# Side-chain replacements in a nanobody modelled against a Nif11-like leader peptide

The target was a Nif11-like leader peptide family natural product from Acidobacteriota.

Target sequence: MSQRSVEILIGRLMTDEQFRDQFVGDRLQAIEGFLQSGYELTETEIAALRQTSTALWAEAAEQLDPRLRKASFTR

Starting nanobody, numbered sequentially along the chain: QVQLQESGGGLVQPGGSLRLSCAASGRTSGTVASSWFRQAPGKEREFVATAFVHTGGKFYADSVQGRFTVSRDNAKNTVYLQMNSLKPEDTAVYYCAILSLLSDGRLPSYWGQGTQVTVSS

This is the structural model for those sequences.
């Protein structure tokens, strides 16, 4: 259930360069903006996202189709 | 702790197909994503594909899009990579990785040992 939002956020780290840059630069603000978009995260999920490394997902982003980098998670 | 075991690698001719499996054991209930990466000798590791557990979202490296399909069997805690239309440049060690959300607020990644895929005439 709430893991769907975590999955959507991770997917955006892979596909959305602007969101990824925000997440690296000001992670708390990026998470807050994500929540304001209408997604729900538990306190445990927020804690996990605040502490997690983005290096792996940045590696993934380098290899994805450019259209997917700008598209929503559902594409 | 989660342990991952890849299988299904081997030698195949160009244009051929292989199906890789990655069986997960241990504490698998928190799995968020299952991914495949690969590394050829002398090259940096590169992303191949990811399957998300709950949303069902799937993502592929540009170089494999349309040829590879990632899937999961949740009952078996196993992720697959169906590789079709294989090319010599697909030759690499293929690694399975999973991202897990733990109840204490960690998001660790776990990695398998790799399985060799060789595409050669």
């Amino acid at each position: 259930m709430s893991q769907r939002s975590v999955e959507i956020l991770i997917g955006r780290l892979m596909t959305d360069e602007q969101f990824r840059d925000q997440f690296v630069g000001d992670r708390l603000q990026a998470i807050e903006g994500f929540l304001q978009s209408g997604y729900e995260l538990t306190e445990t999920e927020i804690a996990a996202l605040r502490q997690t490394s983005t290096a792996l997902w940045a590696e993934a982003a380098e290899q994805l189709d450019p259209r997917l980098r700008k598209a929503s998670f559902t594409r | 702790q989660v342990q991952l075991q890849e299988s299904g690698g081997g030698l195949v001719q160009p244009g051929g197909s292989l199906r890789l499996s990655c069986a997960a054991s241990g504490r698998t209930s928190g799995t968020v994503a299952s991914s495949w990466f690969r590394q050829a000798p002398g090259k940096e590791r590169e992303f191949v594909a990811t399957a998300f557990v709950h949303t069902g979202g799937k993502f592929y490296a540009d170089s494999v899009q349309g040829r590879f399909t990632v899937s999961r069997d949740n009952a078996k805690n196993t992720v697959y990579l169906q590789m079709n239309s294989l090319k010599p440049e697909d030759t690499a060690v293929y690694y399975c990785a999973i991202l897990s959300l733990l109840s204490d607020g960690r998001l660790p990644s776990y990695w398998g040992q790799g399985t060799q895929v060789t595409v050669s005439s």

Nothing was measured in the laboratory: all structures and outcomes described here were computed.

## G105N/S109G

The mutant bearing G105N/S109G in CDR3 was predicted to perform far worse than its parent, the starting design. Binder G105 had formed a backbone-to-backbone hydrogen bond with target A48, whereas N105 lay against A47 instead. G109 lost the faint contact of S109 with target L56, and framework residues A61 and D62 parted from target Q63. The cost could not be assigned to either replacement, and neither was kept.

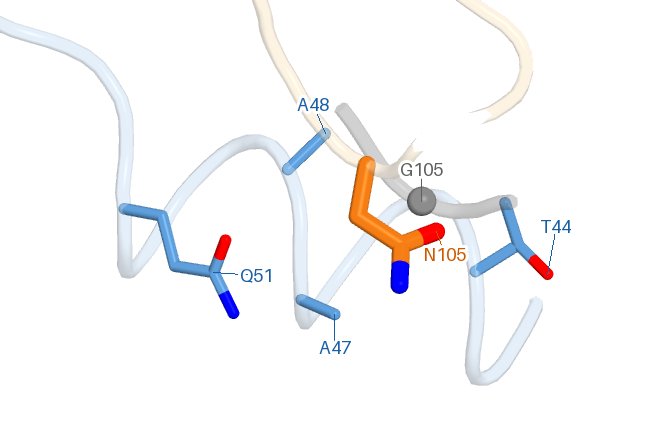
G105N near target T44, A47, A48 and Q51, with the old residue in gray, the new in orange and the target's residues in blue. Each close-up shows one of several predicted models, with close polar atoms joined by dashes; the text follows the consensus of the predictions, so the two can differ.

## V53T

With V53T, the nanobody was predicted to bind more tightly. This CDR2 position made a backbone hydrogen bond to target E7 both before and after, while neighbouring H54 lost its side-chain hydrogen bond to E7. Threonine retains the branched shape of valine and adds polarity, but the contacts did not explain the gain. This mutant became the parent.

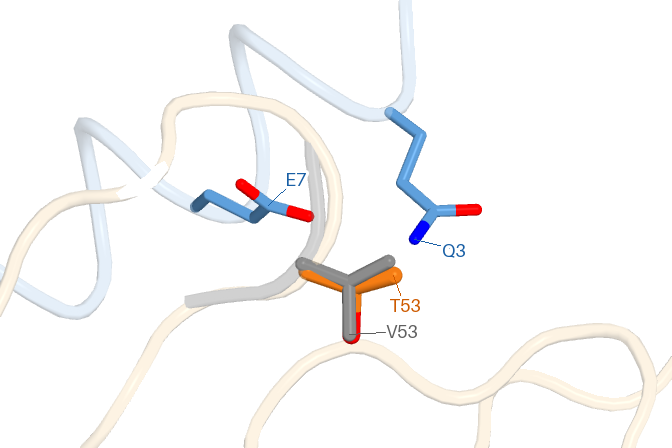
V53T beside target Q3 and E7.

## V32I

The computed outcome of V32I for engagement of the target was essentially no change. In CDR1, isoleucine rested on target Q3, V6 and E7, just as valine had. The site apparently accommodated a slightly larger hydrophobic side chain without rewarding it, and V32 was retained.

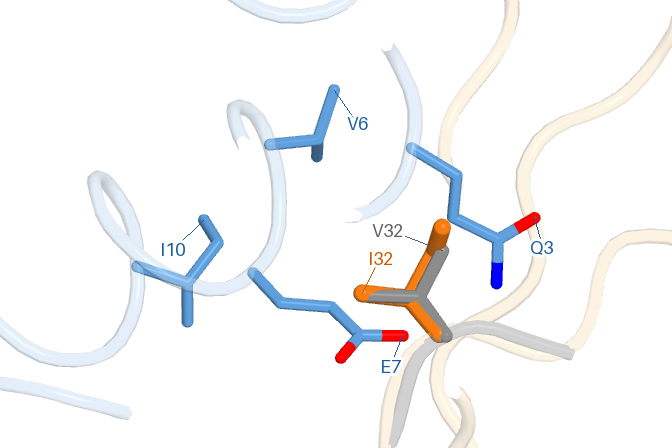
V32I with target Q3, V6, E7 and I10.

## H54D

Relative to the parent, H54D made the nanobody a much poorer predicted binder. In CDR2, H54 had packed against target Q3 and made backbone hydrogen bonds to R4 and E7; D54 kept only the bond to E7. The binder shifted, separating its E46 from target Q63 and breaking the bond between its G105 and target A48. Aspartate offers little nonpolar surface, and its charge may have been unwelcome beside E7. It was discarded.

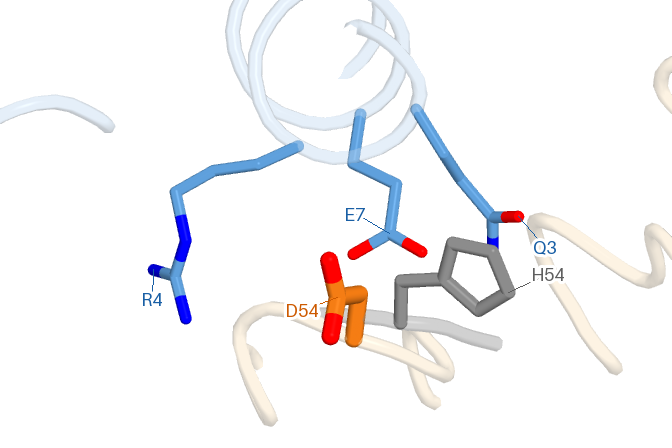
H54D alongside target Q3, R4 and E7.

## H54L/G105A

Modelling suggested that H54L/G105A enhanced recognition of the target. L54 preserved the backbone hydrogen bonds to target R4 and E7 and extended its packing from Q3 to both of those residues. In CDR3, A105 exchanged glycine's hydrogen bond for packing against target T44, A47 and A48, and binder L107 reached target L49.

Leucine plausibly suited position 54 because even polar residues such as glutamine, arginine and glutamate have aliphatic stems that it can cover. The replacements were not tested separately, so neither could claim the gain. Both passed into the new parent.

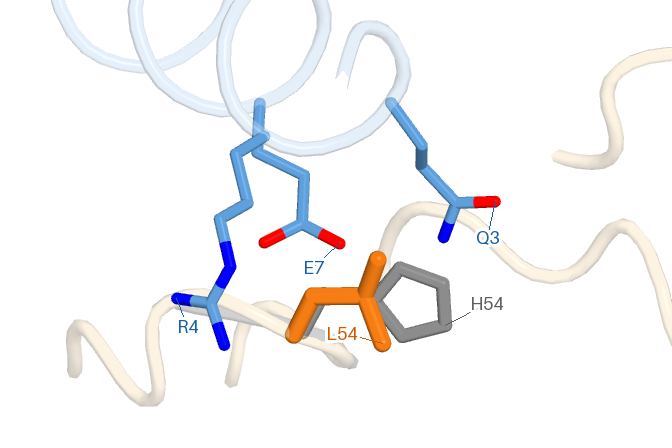
H54L against target Q3, R4 and E7.

## T55V/S103W

Against the parent, T55V/S103W was far weaker in the prediction. No reliable arrangement of the complex emerged. In CDR2, T55 had packed against target R4 and E7 and hydrogen-bonded to E7 through both backbone and side chain; S103, in CDR3, had only grazed target T44. Valine lacks threonine's hydroxyl and tryptophan adds considerable bulk, so either could have been responsible. The pair was dropped.

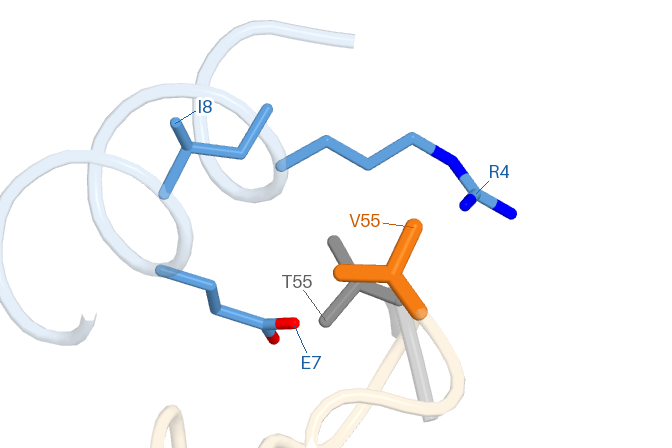
T55V laid onto the parent's pose, with target R4, E7 and I8.

## F52M

The nanobody carrying F52M fell far short of the parent in the model. The ring of F52, in CDR2, had lain across target E7, I10, G11 and M14, whereas the mutant could not be placed with confidence. A helical glycine such as G11 leaves a shallow hollow, which a flat ring probably filled better than flexible methionine. F52 stayed.

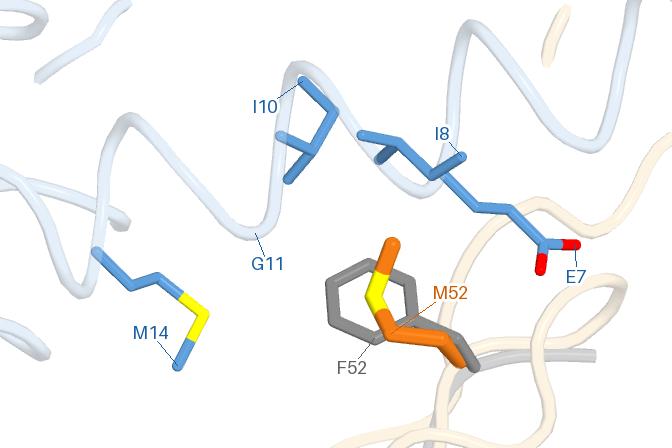
F52M superposed on the parent's pose, with target E7, I8, I10, G11 and M14.

## G56W

With G56W, binding was predicted to be much looser. G56 of CDR2 had made only marginal contact with target E7, yet the mutant yielded no dependable complex. Direct contacts explained little here. Glycine may have allowed a backbone turn that positioned residues 52 to 55, and it was retained.

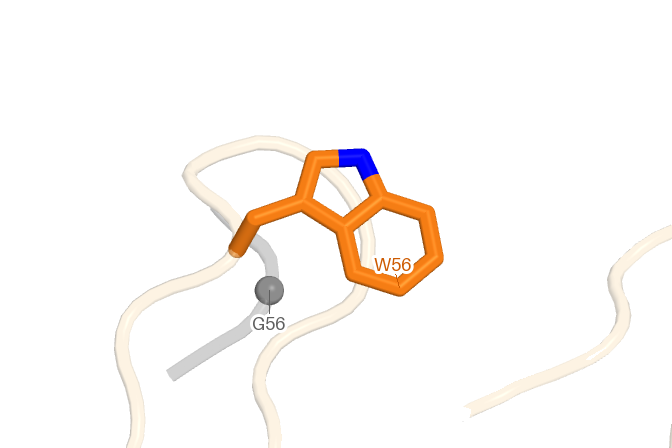
G56W, with no target residue close enough to be drawn.

## A105L

For modelled engagement of the target, A105L was a large loss. A105 had sat against target T44, A47 and A48; leucine moved to A48 and L49 and made a backbone hydrogen bond to T52. Binder L107 and P108 gained contacts with target W57 and L56, respectively, but binder V32, L99 and L107 lost theirs with target V6, W57 and A48. The larger residue seemed to rearrange CDR3 at the expense of established packing, a reading compatible with the earlier mutant containing N105. Alanine was kept.

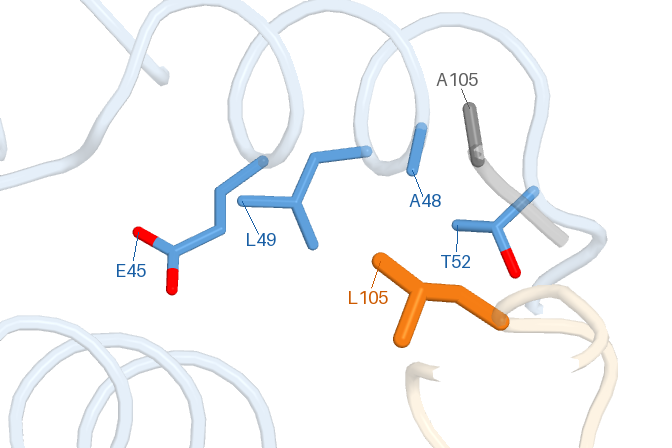
A105L near target E45, A48, L49 and T52, with the parent laid onto the new pose.

## T55I/R106E

Compared with the parent, T55I/R106E was expected to be a far poorer binder. Its position on the target was left uncertain. Isoleucine removed the hydroxyl with which T55 had engaged target E7, while R106E reversed a CDR3 charge that had scarcely reached target A48. The result echoed T55V/S103W, although a second replacement again obscured the cause. Neither was adopted.

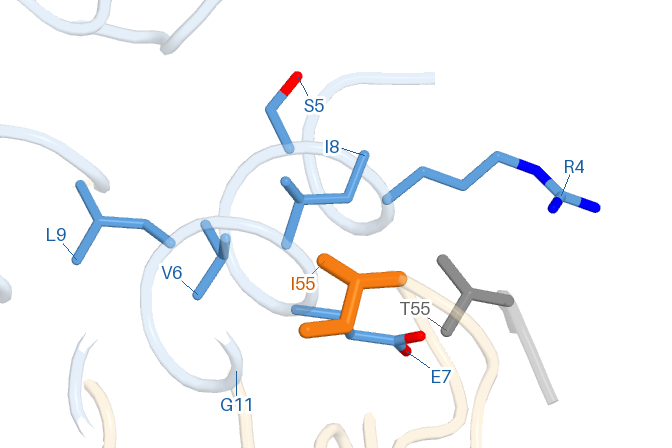
T55I laid onto the parent's pose, near target R4, E7, I8 and G11.

## V32N

The model indicated that V32N severely hindered recognition. Where valine had packed against target Q3, V6 and E7, asparagine merely brushed E7. Binder L101 lost target E45 and binder A105 lost A47 and A48, although binder F59 picked up target F73. Together with the tolerance of isoleucine, this suggested that position 32 needed a branched hydrophobic side chain. The parent was unchanged.

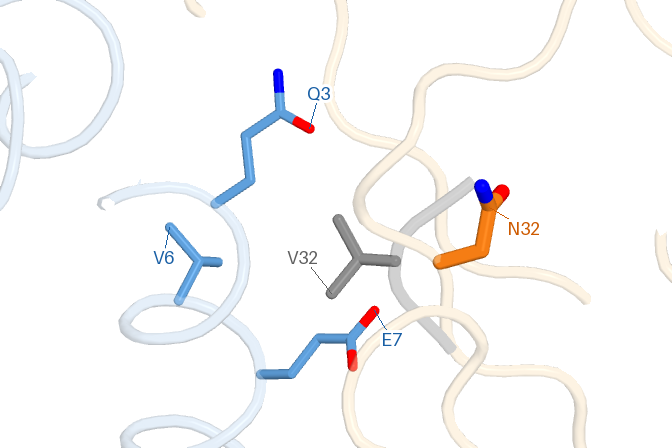
V32N facing target Q3, V6 and E7.

## S109N

S109N was predicted to bind more strongly than the parent. At this CDR3 position, serine had lightly touched target L56, and asparagine touched both L56 and W57 just as lightly. A modestly longer polar side chain may have fitted the rim of this hydrophobic patch, but such faint contacts hardly accounted for the gain. The mutant became the parent.

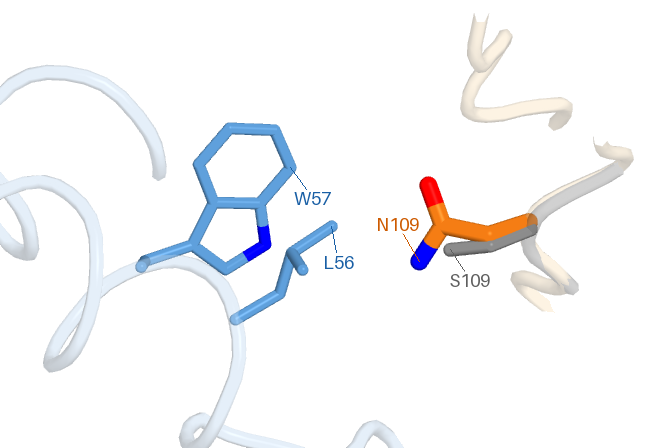
S109N next to target L56 and W57.

## F52I

The mutant bearing F52I performed far below the parent in the calculation. The contacts of phenylalanine with target E7, I10, G11 and M14 gave way to a complex with no trustworthy geometry. As with methionine, hydrophobicity alone appeared insufficient; isoleucine probably could not cover the same stretch of helix. It was set aside.

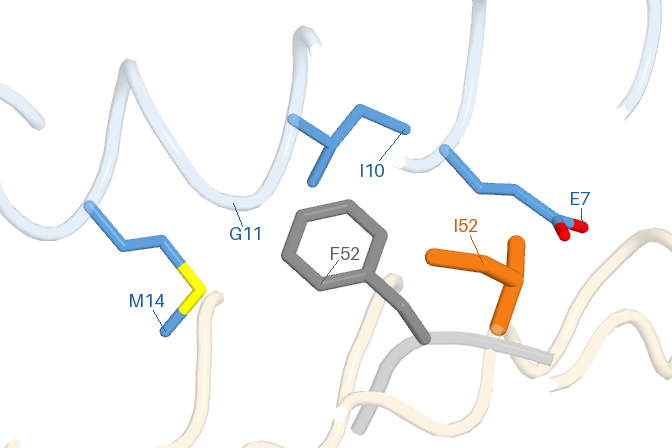
F52I with target E7, I10, G11 and M14.

## T55K

With T55K, the nanobody was expected to hold the target much more loosely. No convincing binding mode remained. This mutant isolated position 55, and lysine did not substitute for threonine despite a charge complementary to target E7. A short side chain presenting a hydroxyl to E7 seemed necessary, which also fitted the valine and isoleucine mutants. T55 was retained.

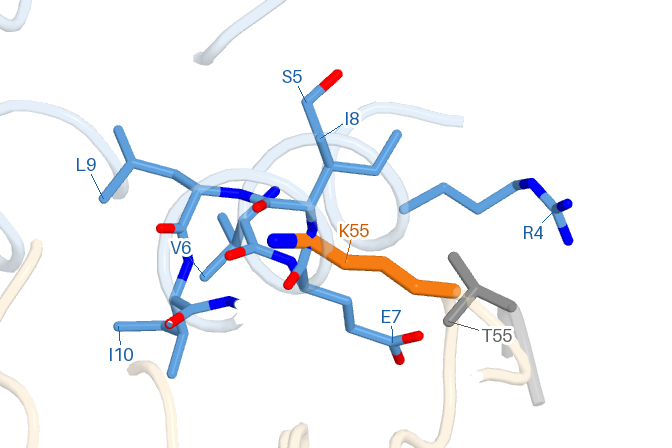
T55K superposed on the parent's pose, near target R4, E7, I8 and G11.

## F52Y

The predicted effect of F52Y on engagement was a heavy loss. Although tyrosine preserved the aromatic ring, the model could no longer seat the binder with confidence. Its hydroxyl may have lacked room or a polar partner around target I10, G11 and M14. With methionine and isoleucine also disfavoured, the site appeared to select for both the shape and the nonpolar character of phenylalanine, which stayed.

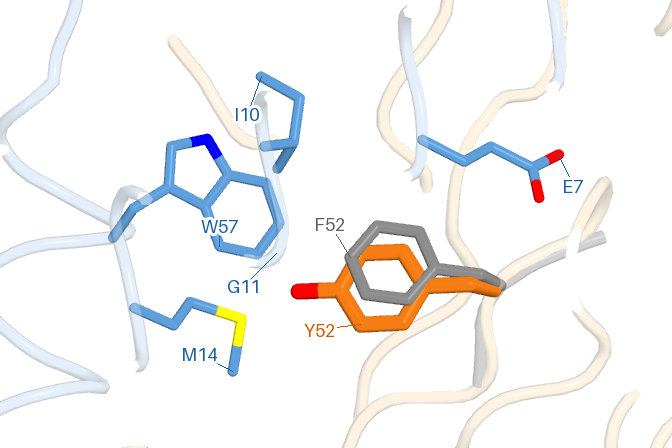
F52Y laid onto the parent's pose, with target E7, I10, G11, M14 and W57.

## N109Y

Relative to the parent, N109Y gave a poorer predicted binder. Tyrosine packed against target L56 and W57, which asparagine had only skimmed, so the contacts offered no explanation for the decline. More extensive contact did not in itself make a better design, and N109 was kept.

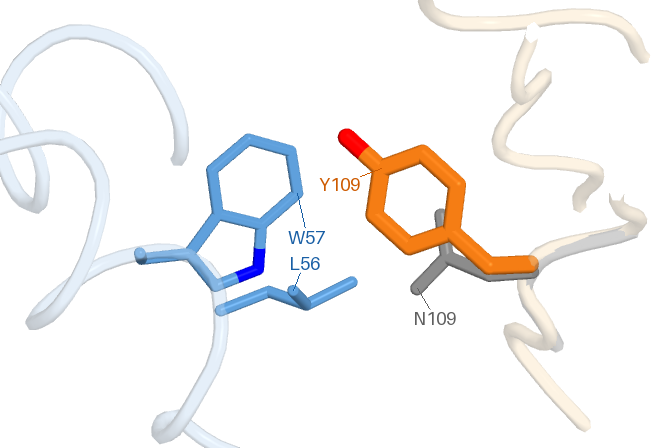
N109Y beside target L56 and W57.

## L107I

Modelling suggested that L107I left recognition about the same. In CDR3, isoleucine maintained leucine's packing on target T52 and added A48. Binder L101 gained target V6 and A48, and binder F59 gained target F73, while binder V32 lost target Q3. Either isomer seemed to serve, and the parent kept L107.

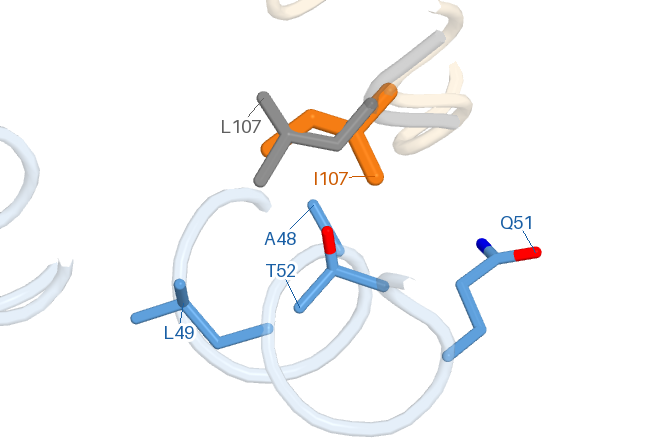
L107I with target A48, L49, Q51 and T52.

## The resulting design

The best design carried V53T/H54L/G105A/S109N. It was predicted to bind far better than the starting nanobody, and its interface was modelled with confidence.

Final sequence: QVQLQESGGGLVQPGGSLRLSCAASGRTSGTVASSWFRQAPGKEREFVATAFTLTGGKFYADSVQGRFTVSRDNAKNTVYLQMNSLKPEDTAVYYCAILSLLSDARLPNYWGQGTQVTVSS

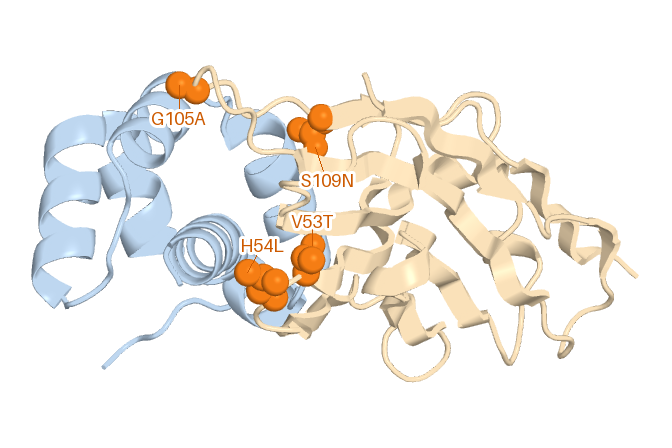
The whole final complex, with the target in pale blue, the binder in pale orange and the side chains that differ from the start as orange spheres.

## What the target wants from a binder

The predictions favoured a close fit of CDR2 to the target helix running from Q3 to T15, centred on E7. They called for phenylalanine at binder position 52, lying over target G11, and threonine at 55, hydrogen-bonded to E7. Glycine was preferred to tryptophan at 56, and threonine to valine at 53. Leucine at 54 belonged to an improved pair of replacements, whereas aspartate there was strongly disfavoured. In CDR1, position 32 accepted valine or isoleucine against target V6, but not asparagine.

In CDR3, the predictions favoured a small residue at 105 beside target A47, leucine or isoleucine at 107 against target T52, and asparagine over serine or tyrosine at 109. Other contacts were never varied, so their requirements remained unknown. These included binder L99 on target I10 and W57, binder F37 and W111 on target L56, binder F47 and F59 on target M14, and the salt bridge from binder R45 to target E59.

The changes to avoid, according to the predictions, were replacing binder F52 or T55, even with close chemical relatives, making position 32 polar, and adding large side chains at 56, 105 or 109.